How does a small protein grip a surface where positively charged arginines and lysines surround a patch of small and oily side chains? The charges need partners, and the patch needs a close-fitting cover. This is the problem posed by the protein component of ribonuclease P from Alphaproteobacteria, approached here with a 73-residue minibinder.

Target sequence: MKRLKQRADFLAAAAGHRAPAGGFVLQARDRHEDGPVRVGFTCSKKVGNSVERNRVRRRLREVVRLSPPEAMRRGFDYVLIGRTTALQMPFDRLVEDFGRALRRVHASRPDPKSQSVNAGGTPNTTPHRGAK

Starting binder: SREEDERGARRLFAFAETLPEEKKRALLKAFLELYGLGMPPAEFLAYAKRFKANGGVLDEEQMEEFVDIYKNQ

This is the structural model for those sequences.
Amino acid sequence: MKRLKQRADFLAAAAGHRAPAGGFVLQARDRHEDGPVRVGFTCSKKVGNSVERNRVRRRLREVVRLSPPEAMRRGFDYVLIGRTTALQMPFDRLVEDFGRALRRVHASRPDPKSQSVNAGGTPNTTPHRGAK
Amino acid sequence: SREEDERGARRLFAFAETLPEEKKRALLKAFLELYGLGMPPAEFLAYAKRFKANGGVLDEEQMEEFVDIYKNQ
Repeated sequence: MKRLKQRADFLAAAAGHRAPAGGFVLQARDRHEDGPVRVGFTCSKKVGNSVERNRVRRRLREVVRLSPPEAMRRGFDYVLIGRTTALQMPFDRLVEDFGRALRRVHASRPDPKSQSVNAGGTPNTTPHRGAK
Repeated sequence: SREEDERGARRLFAFAETLPEEKKRALLKAFLELYGLGMPPAEFLAYAKRFKANGGVLDEEQMEEFVDIYKNQ
């Protein structure tokens, strides 16, 4: 497992798949290539000062380190965006929430054509293409 | 260049007009902040289209997250 370092990679993950949880938001991006899992950590501006943000990032790094490695997929980038509640949230709840968030970003999401991409569940197609 | 930025901004505004008013406001607020920080309009538009394609909600929270990432990384 490697750390995500480049701003462009964080921004690409932000535009990928998203699963909010109580103490963080999980973002996931399929790089469409073989390679190691990469994980990035950042915080919402609402968390507070730099000391508080660093504490949240440390807690979330530990959550990922203690989580089963098979829950993350090779070739993916993951970003955890810490929220204020991660400062005091029980650590075991953060670990549980991370497992659930991982399942949500993967359960229906080969190549983002899964059901979550179409929140309404209705493909927007017209018979015969319509004039235009 | 200034010309490229103007073309990109026009395309971004056209894209924003396809959104409900609340989402349009959130997107354009993020754009103005990012442009002031050096992101070209065409680059932001590419991300905005990716958000929509991936089922992103393009709301104030998601736009603030994106801006925060740009600032912090």

Every complex here is a model, and every binding outcome is a prediction drawn from it, not a measurement. Each candidate makes swaps in the incumbent, the best binder so far, and is compared with it.

## Positions 53, 61 and 66

What do A53->I, E61->D and F66->Y do together? Predicted affinity falls sharply, and no reliable pose emerges. In the incumbent, E61 forms salt bridges with target R18 and R83, F66 rests on target L11 and A14, and A53 makes no lasting contact. The shorter aspartate may not reach the arginines, though the swaps cannot be judged separately.

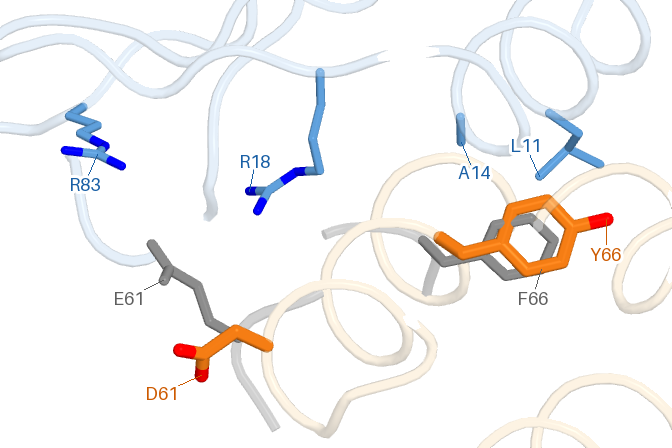
F66->Y and E61->D near target L11, A14, R18 and R83, with old side chains gray, new ones orange and target residues blue. In every panel, a dashed line is a polar contact in that particular model; the discussion ignores those that don't recur across predictions.

## Positions 50 and 72

How does R50->Y fare with N72->H? The calculation disfavors it. Y50 lies against target A15 as R50 did, and H72 meets target K45, where N72 only grazed target C43. Binder Q62 gains a hydrogen bond to target A14's backbone, but N54 loses its hold on target A15 and G16, and F66 leaves target A14. These indirect losses may outweigh the gains.

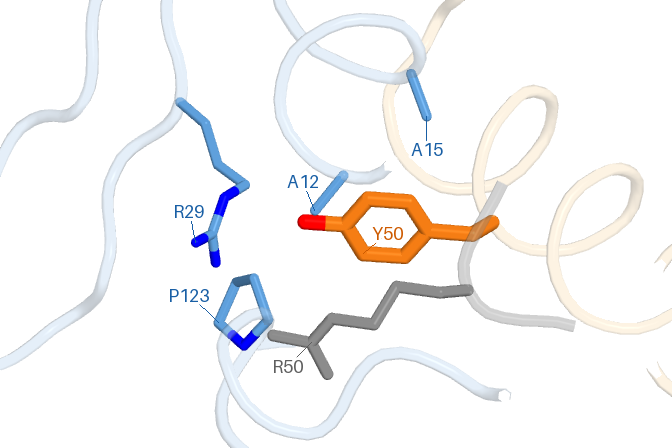
R50->Y with target A12, A15 and R29.

## Positions 61 and 70

What follows from E61->K and Y70->D? Predicted affinity decreases steeply, with no dependable placement of the binder. Lysine puts a positive charge where glutamate paired with target R18 and R83. Aspartate removes the ring of Y70, which hydrogen-bonds to target R7 and covers both it and target L11. Either change could be costly.

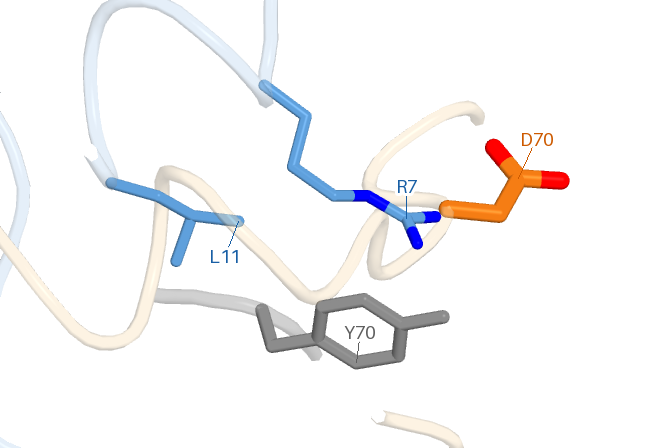
Y70->D overlaid on the incumbent's pose, beside target R7 and L11.

## Positions 64 and 70

What about E64->I with Y70->E? This candidate is far inferior by the score, and its pose is uncertain. Isoleucine cannot keep E64's salt bridge to target K46. Glutamate at 70 could in principle pair with target R7, but is probably a poor cover for the oily target L11.

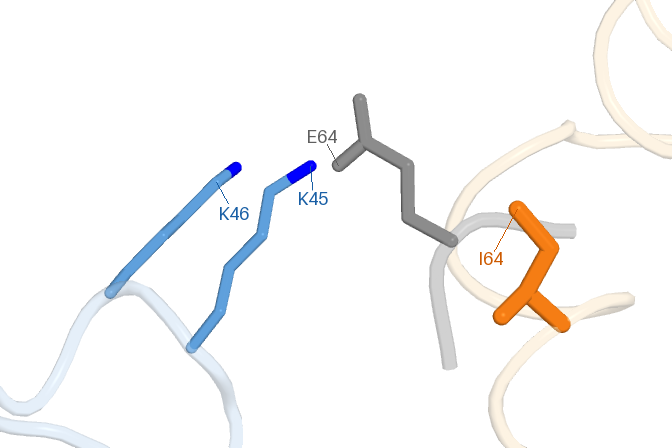
E64->I near target K45 and K46, placed on the incumbent's pose.

## Positions 68 and 70

How do D68->N and Y70->Q compare? They are strongly disfavored by the calculation, which finds no convincing complex. D68 only brushes target S44 and K45, while Y70 sits firmly on target R7 and L11. The lost ring is the likelier cause, although removing a negative charge near a lysine may contribute.

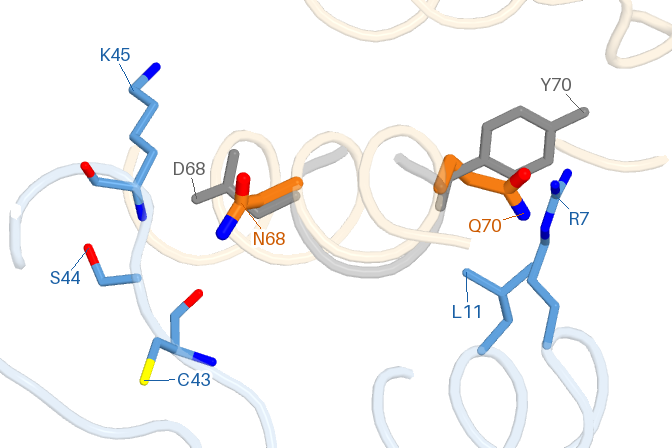
Y70->Q and D68->N on the incumbent's pose, with target R7, L11, S44 and K45.

## Positions 50 and 66

Where do R50->A and F66->I lead? Predicted affinity drops a long way, and the model cannot settle on a pose. R50 lay against target A15, and F66 against target L11 and A14. Both replacements are hydrophobic but smaller, so they may leave gaps over this shallow patch.

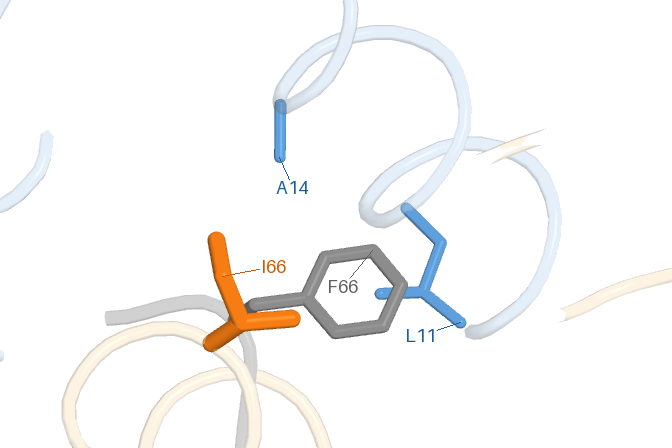
F66->I beside target L11 and A14.

## Positions 51 and 54

What happens with F51->L and N54->T? Predicted affinity falls. L51 still touches target A15 but misses target A14, which F51 reached. T54 preserves the hydrogen bond to target A15's backbone while giving up N54's contact with target G16 and H17. Thinner coverage plausibly explains the decline.

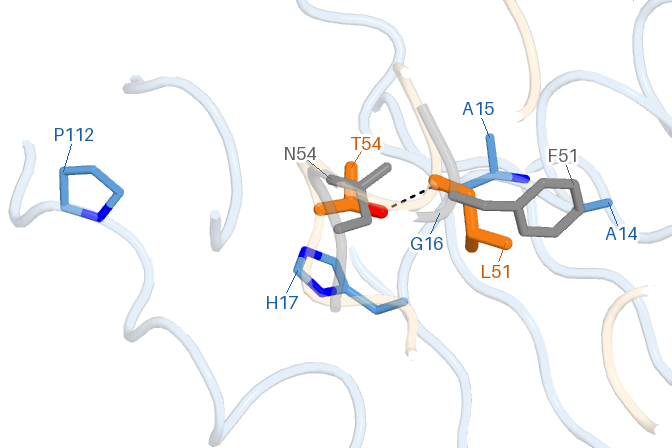
N54->T and F51->L along target A14, A15, G16 and H17.

## Positions 64 and 66

How does the pairing of E64->G and F66->W turn out? It is much inferior by the score, with no trustworthy pose. Glycine forfeits the salt bridge to target K46 and tends to loosen a helix. Tryptophan may be too bulky for F66's place on target L11 and A14.

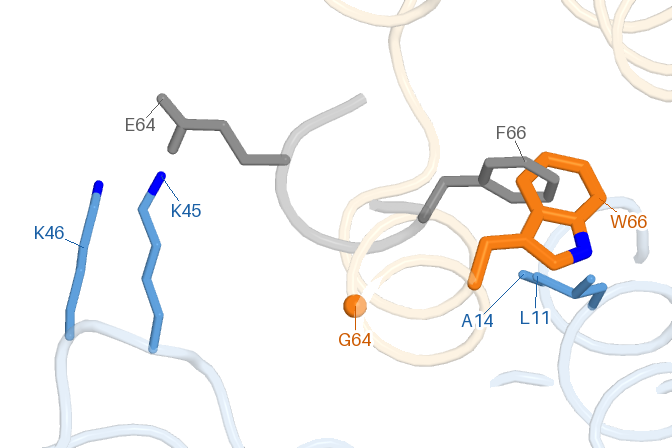
F66->W and E64->G superimposed on the incumbent's pose, near target L11, A14, K45 and K46.

## Positions 54 and 70

What is the effect of N54->L and Y70->R? Predicted affinity decreases greatly, and the binder's position is unresolved. Leucine's side chain cannot supply N54's hydrogen bond to target A15's backbone. Arginine replaces the ring lying on target R7 with a like charge, which probably repels it.

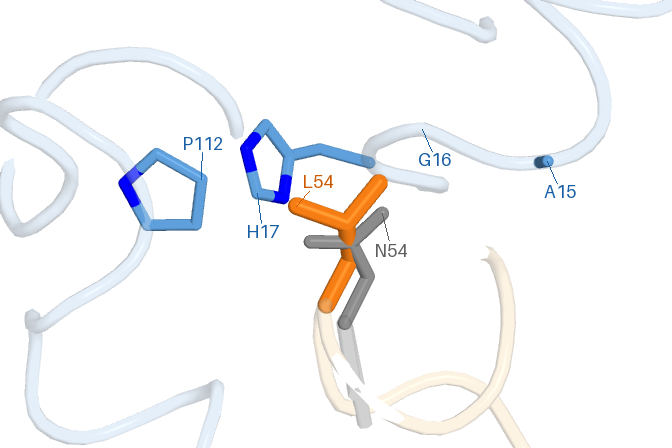
N54->L set into the incumbent's pose, by target A15, G16 and H17.

## Positions 26 and 70

What comes of A26->P and Y70->F? Predicted affinity rises, and this candidate becomes the incumbent, carrying both swaps forward. Position 26 has no lasting target contact with either residue. F70 keeps the packing and backbone hydrogen bond with target R7, but loses tyrosine's other hydrogen bond there and its contact with target L11.

Nearby, binder M39 reaches target L11 and Y47 reaches target A15, while F51 leaves target A14. The hydroxyl at 70 appears dispensable, but these shifts do not clearly explain the gain or assign it to either swap.

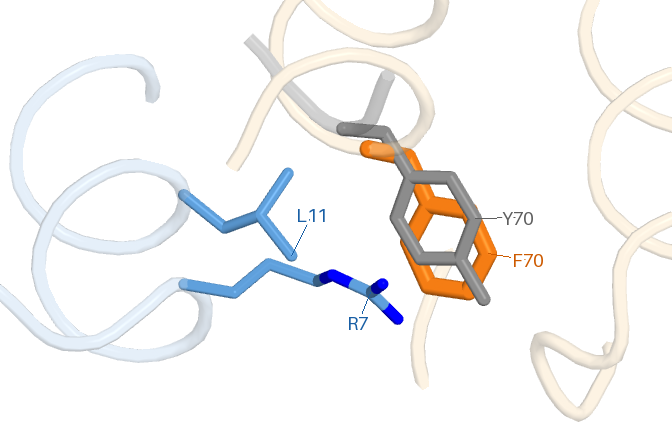
Y70->F next to target R7 and L11.

## Positions 65 and 70

How do E65->Q and F70->L measure up? The calculation disfavors them heavily and yields no reliable pose. In the incumbent, E65 forms a salt bridge with target R18, hydrogen-bonds to target Q27 and touches target I81. Glutamine keeps its shape but lacks its charge, while leucine lacks the flat face that F70 offers target R7.

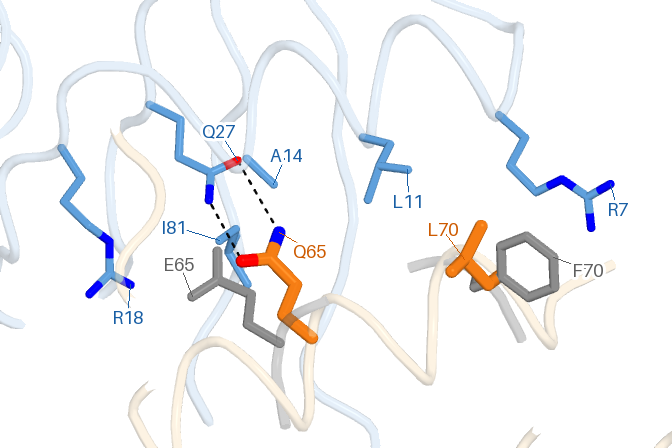
E65->Q and F70->L with target R7, L11, R18, Q27 and I81.

## Positions 54 and 68

What do N54->I and D68->A bring? Predicted affinity falls steeply, leaving the pose in doubt. D68 makes only glancing contact with target S44, so suspicion rests more on isoleucine, whose side chain cannot hydrogen-bond to target A15's backbone. Threonine, similarly branched but polar, kept that bond earlier.

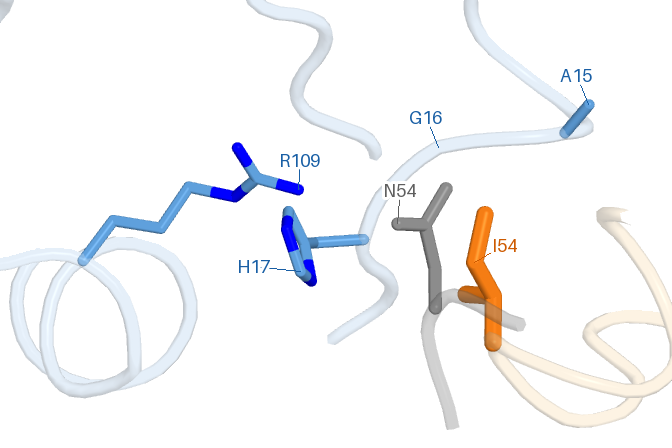
N54->I laid over the incumbent's pose, near target A15, G16 and H17.

## Positions 47 and 65

What results from Y47->F and E65->K? The pair is far inferior by the score, and no credible complex forms in the model. Phenylalanine retains the ring with which Y47 covers target L11 and A15. Lysine reverses the charge facing target R18, making it the more probable culprit.

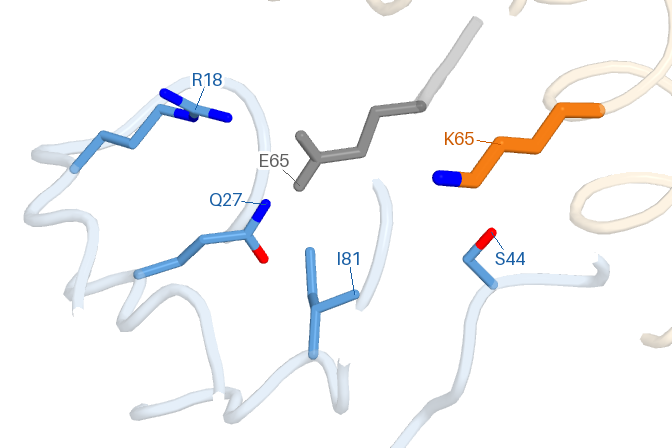
E65->K mapped onto the incumbent's pose, with target R18, Q27 and I81.

## Positions 64, 69 and 70

How does the binder respond to E64->D, I69->P and F70->E? Predicted affinity decreases sharply, without a dependable pose. Proline probably distorts the helix where I69 nestles against target F10 and L11. The candidate also shortens the acid that pairs with target K46 and removes the ring from target R7.

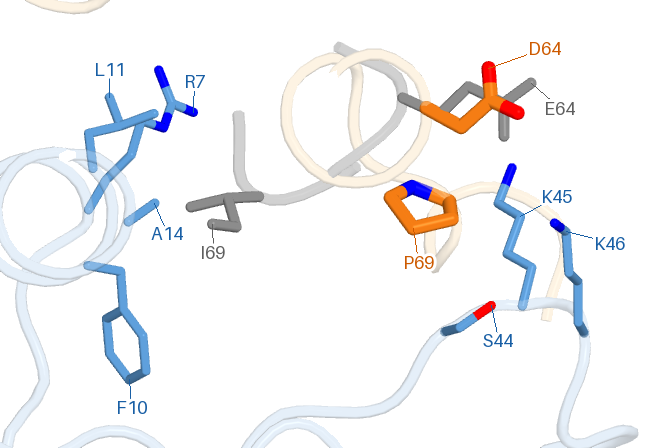
I69->P and E64->D on the incumbent's pose, near target F10, L11 and K46.

## Positions 65, 66 and 70

What happens under E65->L, F66->Y and F70->Y? The calculation strongly disfavors the set. L65 still touches target I81 but loses the salt bridge to target R18 and the hydrogen bond to target Q27. Y66 covers target L11 and A14, where the incumbent's F66 covers A14 and A15. Y70 keeps its hold on target R7 and regains target L11, which binder M39 leaves.

Since both rings still make contact, losing E65's polar interactions is the most plausible cause, though a cost from the added hydroxyls cannot be excluded.

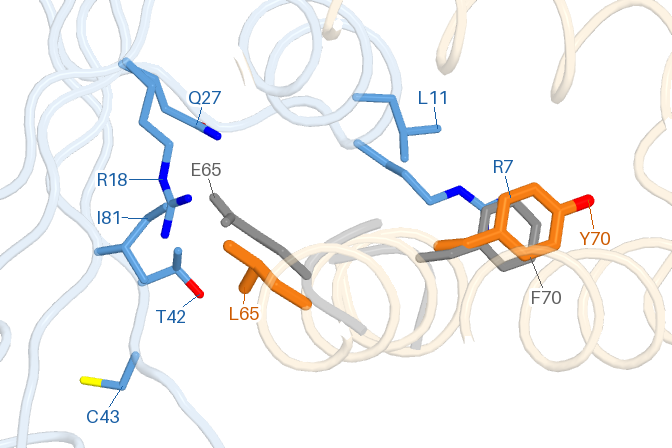
E65->L and F70->Y with target R7, L11, R18, Q27 and I81.

## Positions 60, 62 and 73

What do E60->A, Q62->W and Q73->H do in combination? Predicted affinity increases greatly, and the candidate takes over as incumbent with all three swaps. H73 keeps Q73's contacts with target R7 and F10, and adds packing and a hydrogen bond with target T42. W62 retains Q62's hydrogen bond to target A14's backbone but drops the one to target R18. Position 60 makes no lasting contact before or after.

Binder N54 also gains a backbone hydrogen bond with target H17, while M39 leaves target L11. The new reach to target T42 is an attractive explanation, but no candidate tests it alone.

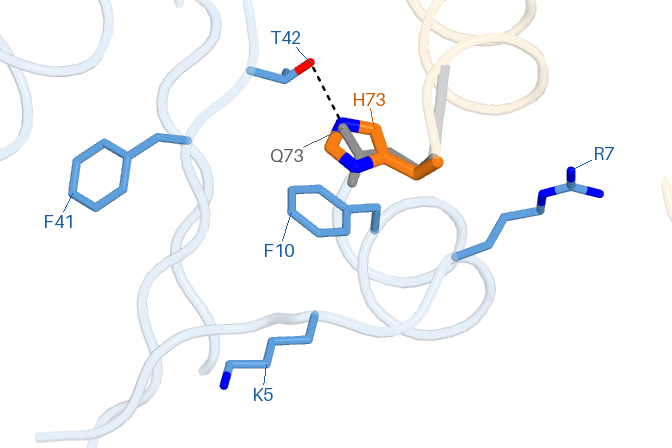
Q73->H among target R7, F10 and T42.

## The resulting design

The overall best carries A26->P, E60->A, Q62->W, Y70->F and Q73->H. It is far superior to the start by the score, and its interface is modeled with confidence.

Final binder: SREEDERGARRLFAFAETLPEEKKRPLLKAFLELYGLGMPPAEFLAYAKRFKANGGVLDAEWMEEFVDIFKNH

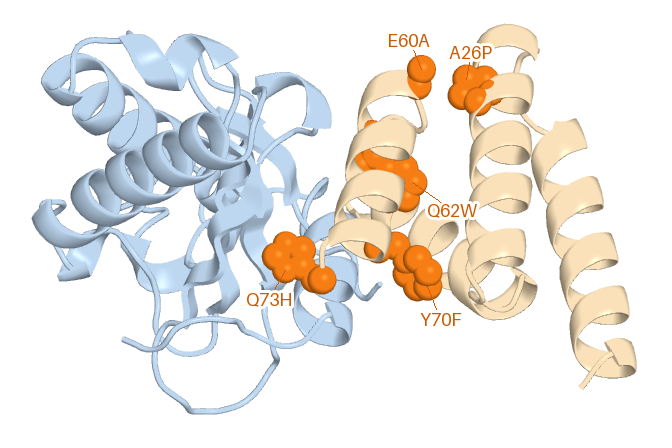
The whole final complex, with the target pale blue, the binder pale orange and side chains that differ from the start as orange spheres.

## What this target wants

The predictions favor a hydrophobic center bordered by acids, mostly on the binder's third and fourth helices. Because swaps always come in groups, each preference is an inference. Binder Y47, F51, F66 and I69, with help from R50, cover the patch of target F10, L11, A14 and A15. Position 70 suits an aromatic ring against target R7 and L11, with phenylalanine in the best design.

Around that center, the models favor glutamates: E61 for target R18 and R83, E64 for target K46, and E65 for target R18. Hydrogen bonds to the target's backbone come from N54 at A15 and H17, W62 at A14, and D68 at K45. Binder H73 extends the interface to target T42.

The calculation disfavors candidates that neutralize or reverse those acids, remove the ring at 70, resize F66, make position 54 purely hydrophobic or put proline at 69. Added positive charge deserves particular caution, as binder K71 already sits close to the like charge of target K45.